# Substitutions in a minibinder against an ACT domain-containing protein

The surface covered by this binder consisted of a hydrophobic helix face, the exposed edge of a neighbouring β-strand and several polar loops. It belongs to an ACT domain-containing protein from an Armatimonadota bacterium, and the sequence shown may be just one domain.

Target: MTDRTSIETARGISGVEVSLGHALVVVSGLSEEAWGQRMLEALGALKDADHSIDFLKVSSSGFSFVVPESQASSARDALCAAGFDAVVKEGRAILIVRAPNIRDESGLVARIAQLVVRSGATIEQVGDMHSSVQVVVEAAKVERAASVLRDCIGMVEIL

Starting binder, 91 residues: SLMEKFMASFLDRIRGLDLTMRIPNQLGTPFEVSLNGVSLKARVPDGNPDAVQLFSKDAGEEEFEFIVESDDLDELMEFAQKRIEKLKAAQ

All structures and binding outcomes here were predicted in silico, and none was measured.

Initially, the binder's first helix lay against target G36, M39 and L40, while its first strand paired with target L56 and V58. Each variant was built on the best design so far, called the baseline, and compared with it. Substitutions always refer to the binder.

## The paired strands and their surroundings

The first variant combined E4->I, T20->Y and F64->Y, and it underperformed in silico. T20 had rested against target F55 and M129 and hydrogen-bonded to the backbone of D128, whereas E4 and F64 only grazed the target. Tyrosine could have disturbed that small polar residue's fit, but the variant could not be placed reliably enough to tell.

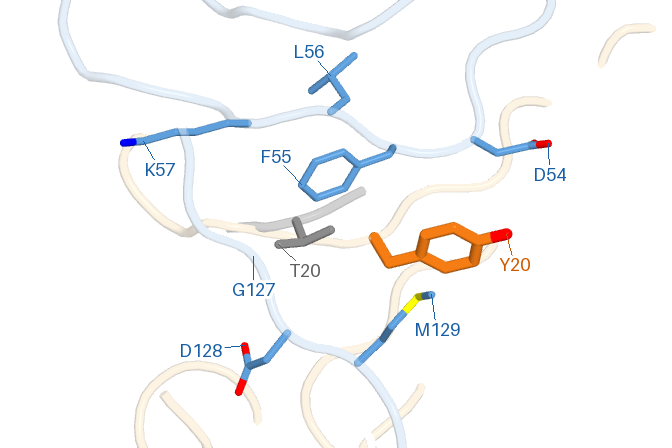
T20->Y near target F55, D128 and M129, with the old side chain gray, the new one orange and target residues blue. Here and below, any dashes link polar atoms that lie close in one sampled model; the discussion ignores those that don't recur across predictions.

With E4->L, M21->L, K57->R and E85->D, the next variant outperformed the baseline in silico. Leucine 21 kept methionine's backbone hydrogen bond to target L56 and its side-chain contacts with L56 and V58. Binder K57 had sat near the like-charged target R103, while the arginine hydrogen-bonded to target H130, a plausible source of the gain. Position 4 still only brushed target L40, position 85 had no stable contact, and binder E32 lost touch with target M129. All four substitutions were carried forward.

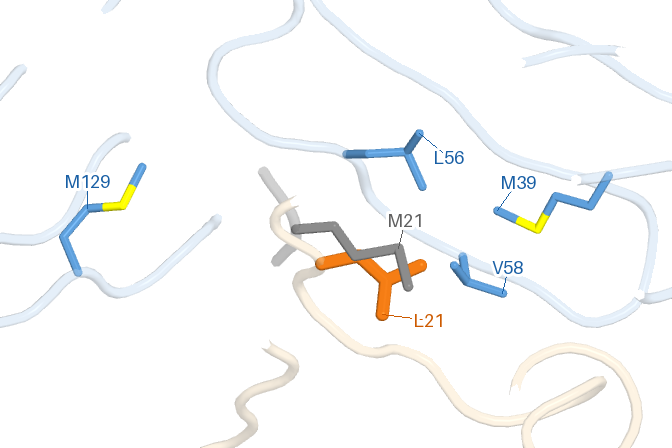
M21->L beside target M39, L56 and V58.

M7->F, R15->A, L17->H and L21->I together underperformed by a wide margin in silico. No dependable complex emerged. Alanine could not reproduce R15's salt bridge with target E32 and offered little surface to W35. The set also reshaped M7, which lay on target L40, and the well-buried-looking L21, so there were several candidate causes besides the peripheral L17.

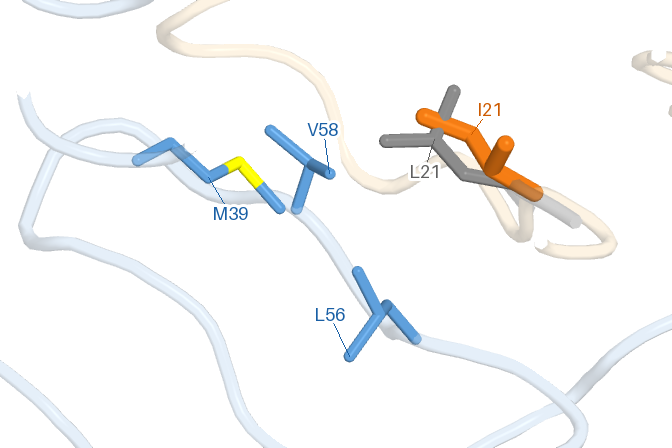
L21->I with target M39, L56 and V58.

A smaller change, L21->F with N36->S, also underperformed in silico. N36 had only skimmed target D128, which made the phenylalanine the likelier cause. Its rigid ring may have fitted poorly against target L56 and V58, although the binding geometry was too uncertain to confirm this.

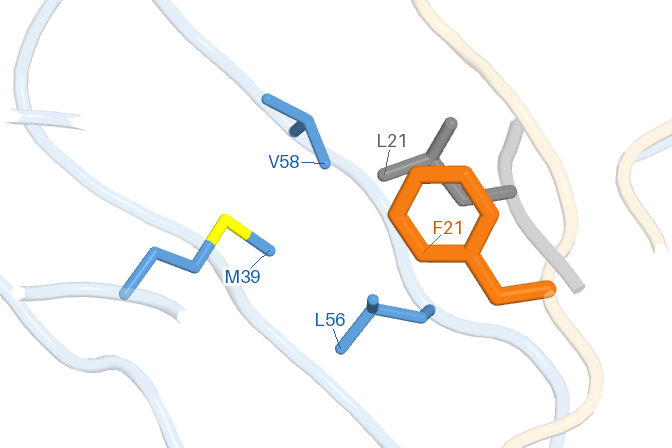
L21->F next to target M39, L56 and V58.

The variant carrying L11->I, D18->Y, L21->F and N36->D underperformed heavily in silico. L11 had nestled against target M39 and L40, and isoleucine, which branches closer to the backbone, is less comfortable in a helix. Aspartate 36 could have been repelled by target D128, while D18 had made only glancing contacts. Without a credible placement, these ideas remained guesses.

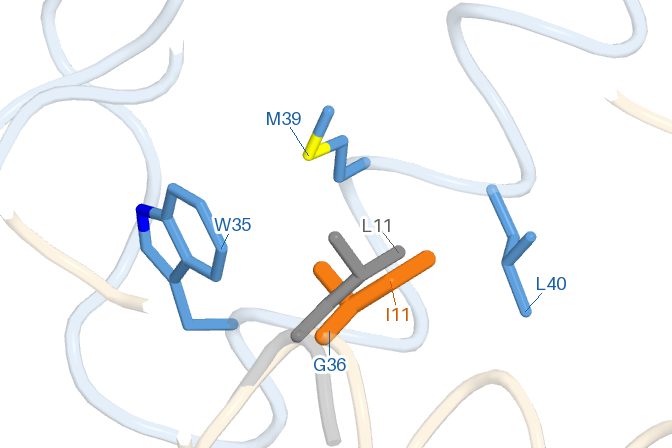
L11->I facing target W35, G36, M39 and L40.

L17->I, I23->M and Q26->T roughly matched the baseline in silico and were not kept. Methionine 23 reached target L43 as isoleucine had, suggesting room for either hydrophobic shape. Position 17 stayed marginal, position 26 lost a faint contact with target K47, and binder L19 settled against target V58.

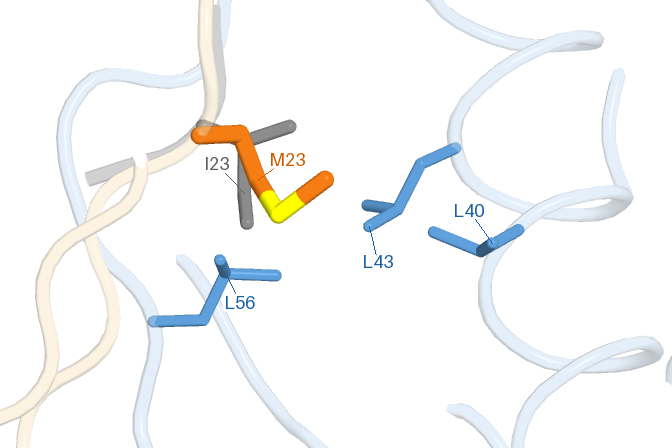
I23->M near target L40, L43 and L56.

## The binder's loops and the target's polar rim

Combining L21->F, R57->Q and E61->D gave a variant that underperformed badly in silico. R57 had hydrogen-bonded to target H130, and the backbone of E61 to target R103. Shortening both side chains may have loosened this flank while phenylalanine disturbed the strand, but the complex was too poorly defined to separate the effects.

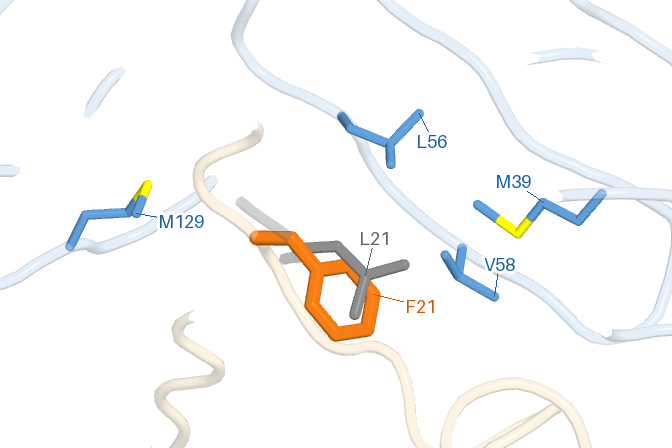
L21->F among target M39, L56, V58 and M129.

R15->V, N25->I and Q26->D underperformed in silico. Valine still touched target W35 and picked up S60, but it lost arginine's salt bridge and hydrogen bond to target E32. Positions 25 and 26 remained on the fringe. Binder L11 and I23 gained contacts with target W35 and L56, respectively, so the extra hydrophobic contact apparently did not make up for the lost polar interactions.

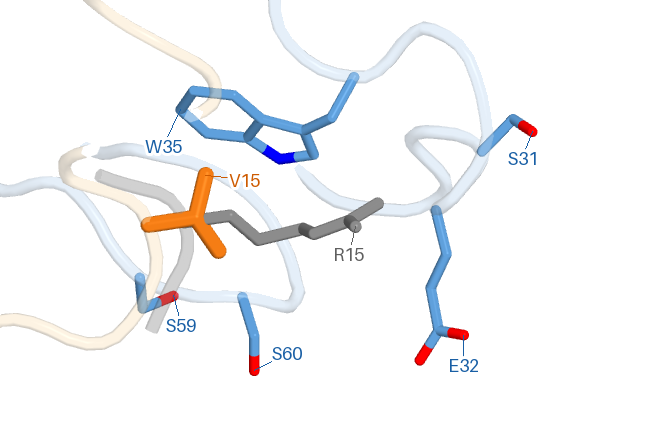
R15->V with target E32, W35 and S60.

Next came L11->H, R15->Q, L19->N and R57->G, which underperformed severely in silico. These put polar groups at two leucine sites, removed the charge that paired with target E32 and deleted the side chain that reached target H130. L19 had bonded to target V58 through its backbone, which asparagine could do in principle, though it favors strands less. The prediction settled on no clear arrangement.

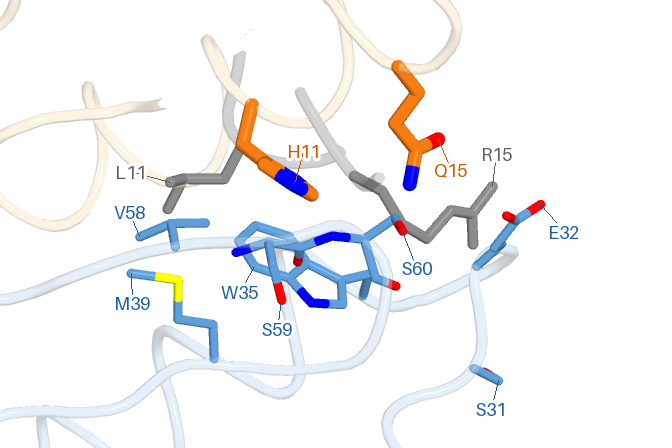
L11->H and R15->Q near target E32, W35 and M39.

L4->I, G16->F, L21->H and S34->R likewise underperformed greatly in silico. Positions 4, 16 and 34 had made only light contact. Histidine 21 would have brought a polar ring to target L56 and V58, and replacing glycine may have strained the binder's loop. Neither explanation could be checked, since the binder's position was uncertain.

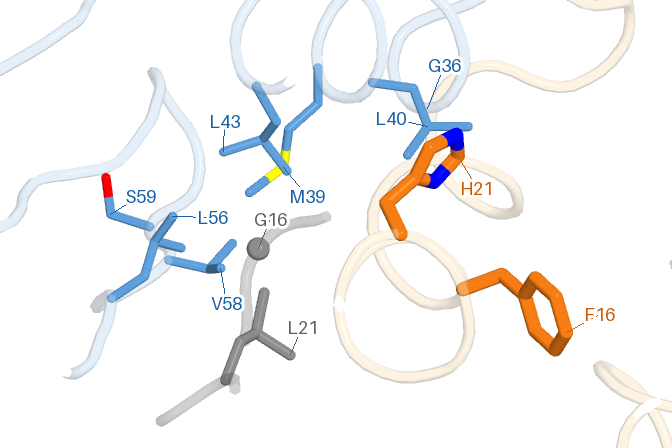
L21->H and G16->F, overlaid on the baseline's pose, near target M39, L56, V58 and S59.

The set R15->E, D18->M, L21->F and R22->L underperformed sharply in silico, and left no trustworthy complex. Reversing the charge at position 15 would have swapped attraction to target E32 for repulsion, on top of the ring at position 21. D18 and R22 had only brushed the target's strand edge.

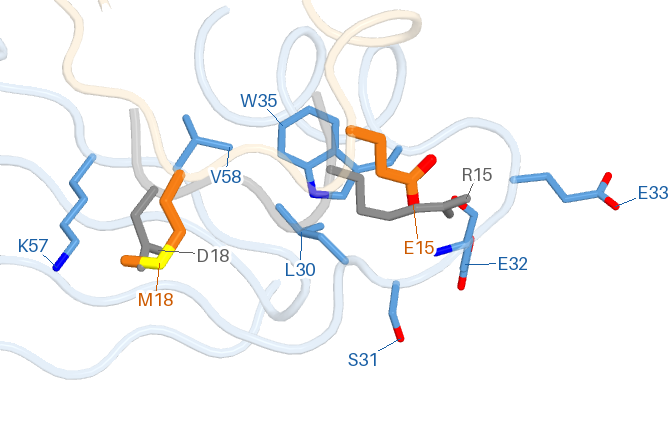
R15->E and D18->M near target E32, W35, K57 and V58.

## The binder's first helix and first two strands

S9->E with P30->G outperformed the baseline by a wide margin in silico. Neither position had a stable target contact before or after. Elsewhere, binder L4 closed onto target L40, A8 onto Q37 and L19 onto V58. Glutamate favors helices more than serine does, and glycine frees a backbone that proline constrains, so the binder may have seated itself better. The local contacts did not explain the gain. Both substitutions entered the baseline.

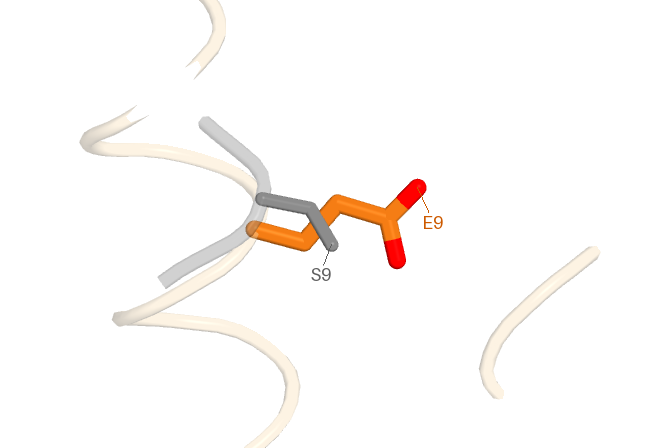
S9->E, with no target residue close enough to be drawn.

I14->V, P24->L and E65->S then outperformed that new baseline in silico. None of the new side chains held a target contact, and the faint ones from I14 to target V58 and P24 to target D54 disappeared. However, binder I23 gained a backbone hydrogen bond with target D54, perhaps because removing the adjacent proline let the strands pair further. In the helix, A8 moved from target Q37 to L40, and L11 lost target G36 and L40. All three substitutions were retained.

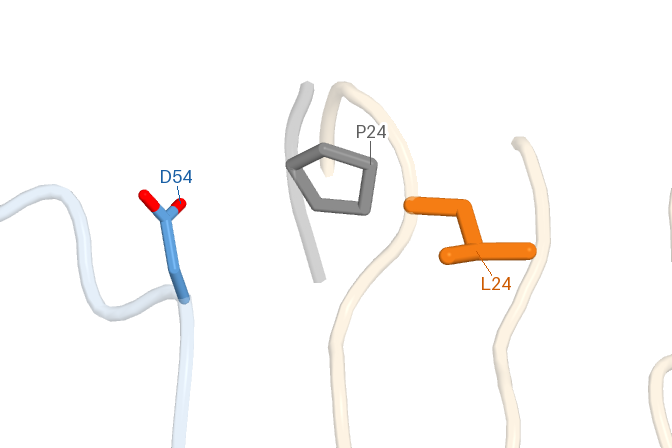
P24->L beside target D54.

## The hydrophobic patch and the loop around target M129

L11->K, L21->I, N36->G and E62->Y underperformed markedly in silico. Lysine would have placed a charge where L11 met target M39, and isoleucine changed the branching of the side chain facing target L56 and V58. N36 and E62 had been peripheral, so the hydrophobic positions were the stronger suspects, though no reliable binding mode was found.

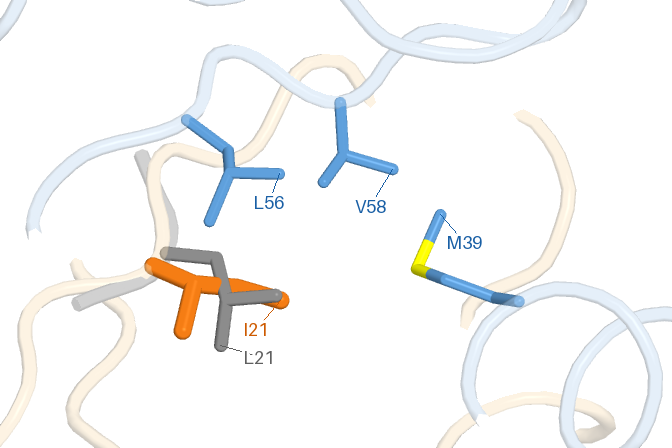
L21->I, overlaid on the baseline's pose, with target M39, L56 and V58.

G16->Y, T20->Y, R57->W and G60->Q underperformed in silico. Tyrosine 16 hydrogen-bonded to target E32, tyrosine 20 spread over target F55 and G127 through M129, and tryptophan 57 leaned on target H130. Binder E32 and S34 also gained contacts with that target loop. Yet the hydrogen bonds from T20 to target D128 and R57 to target H130 were lost, as were the backbone bonds from G60 to target R103 and I23 to target D54. Tyrosine could therefore be accommodated at position 20, but the broader contact seemed a poor trade for those bonds.

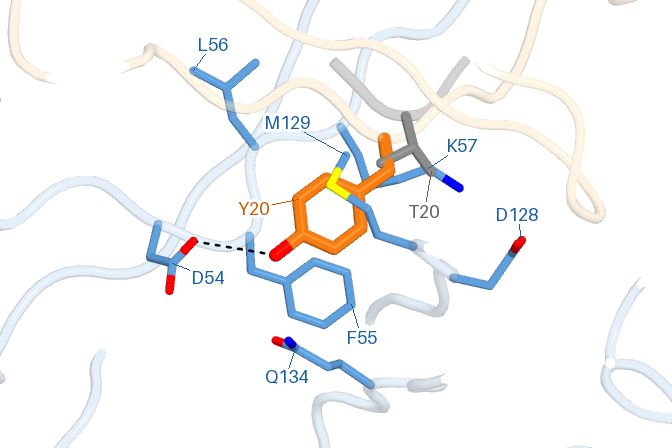
T20->Y with target F55, D128 and M129.

## What the target wants

The best design carried E4->L, S9->E, I14->V, M21->L, P24->L, P30->G, K57->R, E65->S and E85->D. It far outperformed the starting binder in silico, with a confidently predicted interface.

Final binder: SLMLKFMAEFLDRVRGLDLTLRILNQLGTGFEVSLNGVSLKARVPDGNPDAVQLFSRDAGEEEFSFIVESDDLDELMEFAQKRIDKLKAAQ

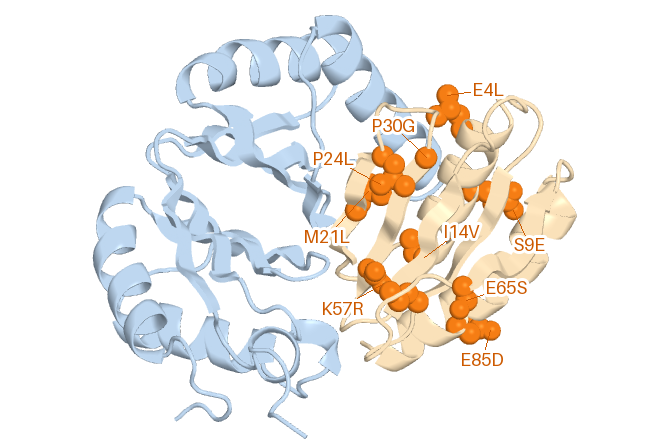
The final complex, with the target pale blue, the binder pale orange and side chains that differ from the start as orange spheres.

The predictions favored a binder strand that paired along the target's edge, with the backbones of L19, L21 and I23 bonded to target V58, L56 and D54. Position 21 suited leucine, and methionine made the same contacts. Every variant with phenylalanine, isoleucine or histidine there underperformed, although always alongside other substitutions. Position 23 accepted isoleucine or methionine.

The target's helix was best matched by nonpolar side chains: binder L4, M7 and A8 on target L40, L11 on M39 and L27 on L43. Around these, the predictions favored specific polar partners, with binder R15 at target E32, D12 at the backbone of W35 and G36, T20 at the backbone of D128 and R57 at H130. Binder G60 added a backbone bond to target R103.

The changes to avoid, judging from these grouped substitutions, were polar residues at 11 or 21, loss of either arginine at 15 or 57, and aromatic bulk gained at the expense of hydrogen bonds. Positions with little or no target contact also mattered, since both sets that replaced a strand proline improved predicted binding.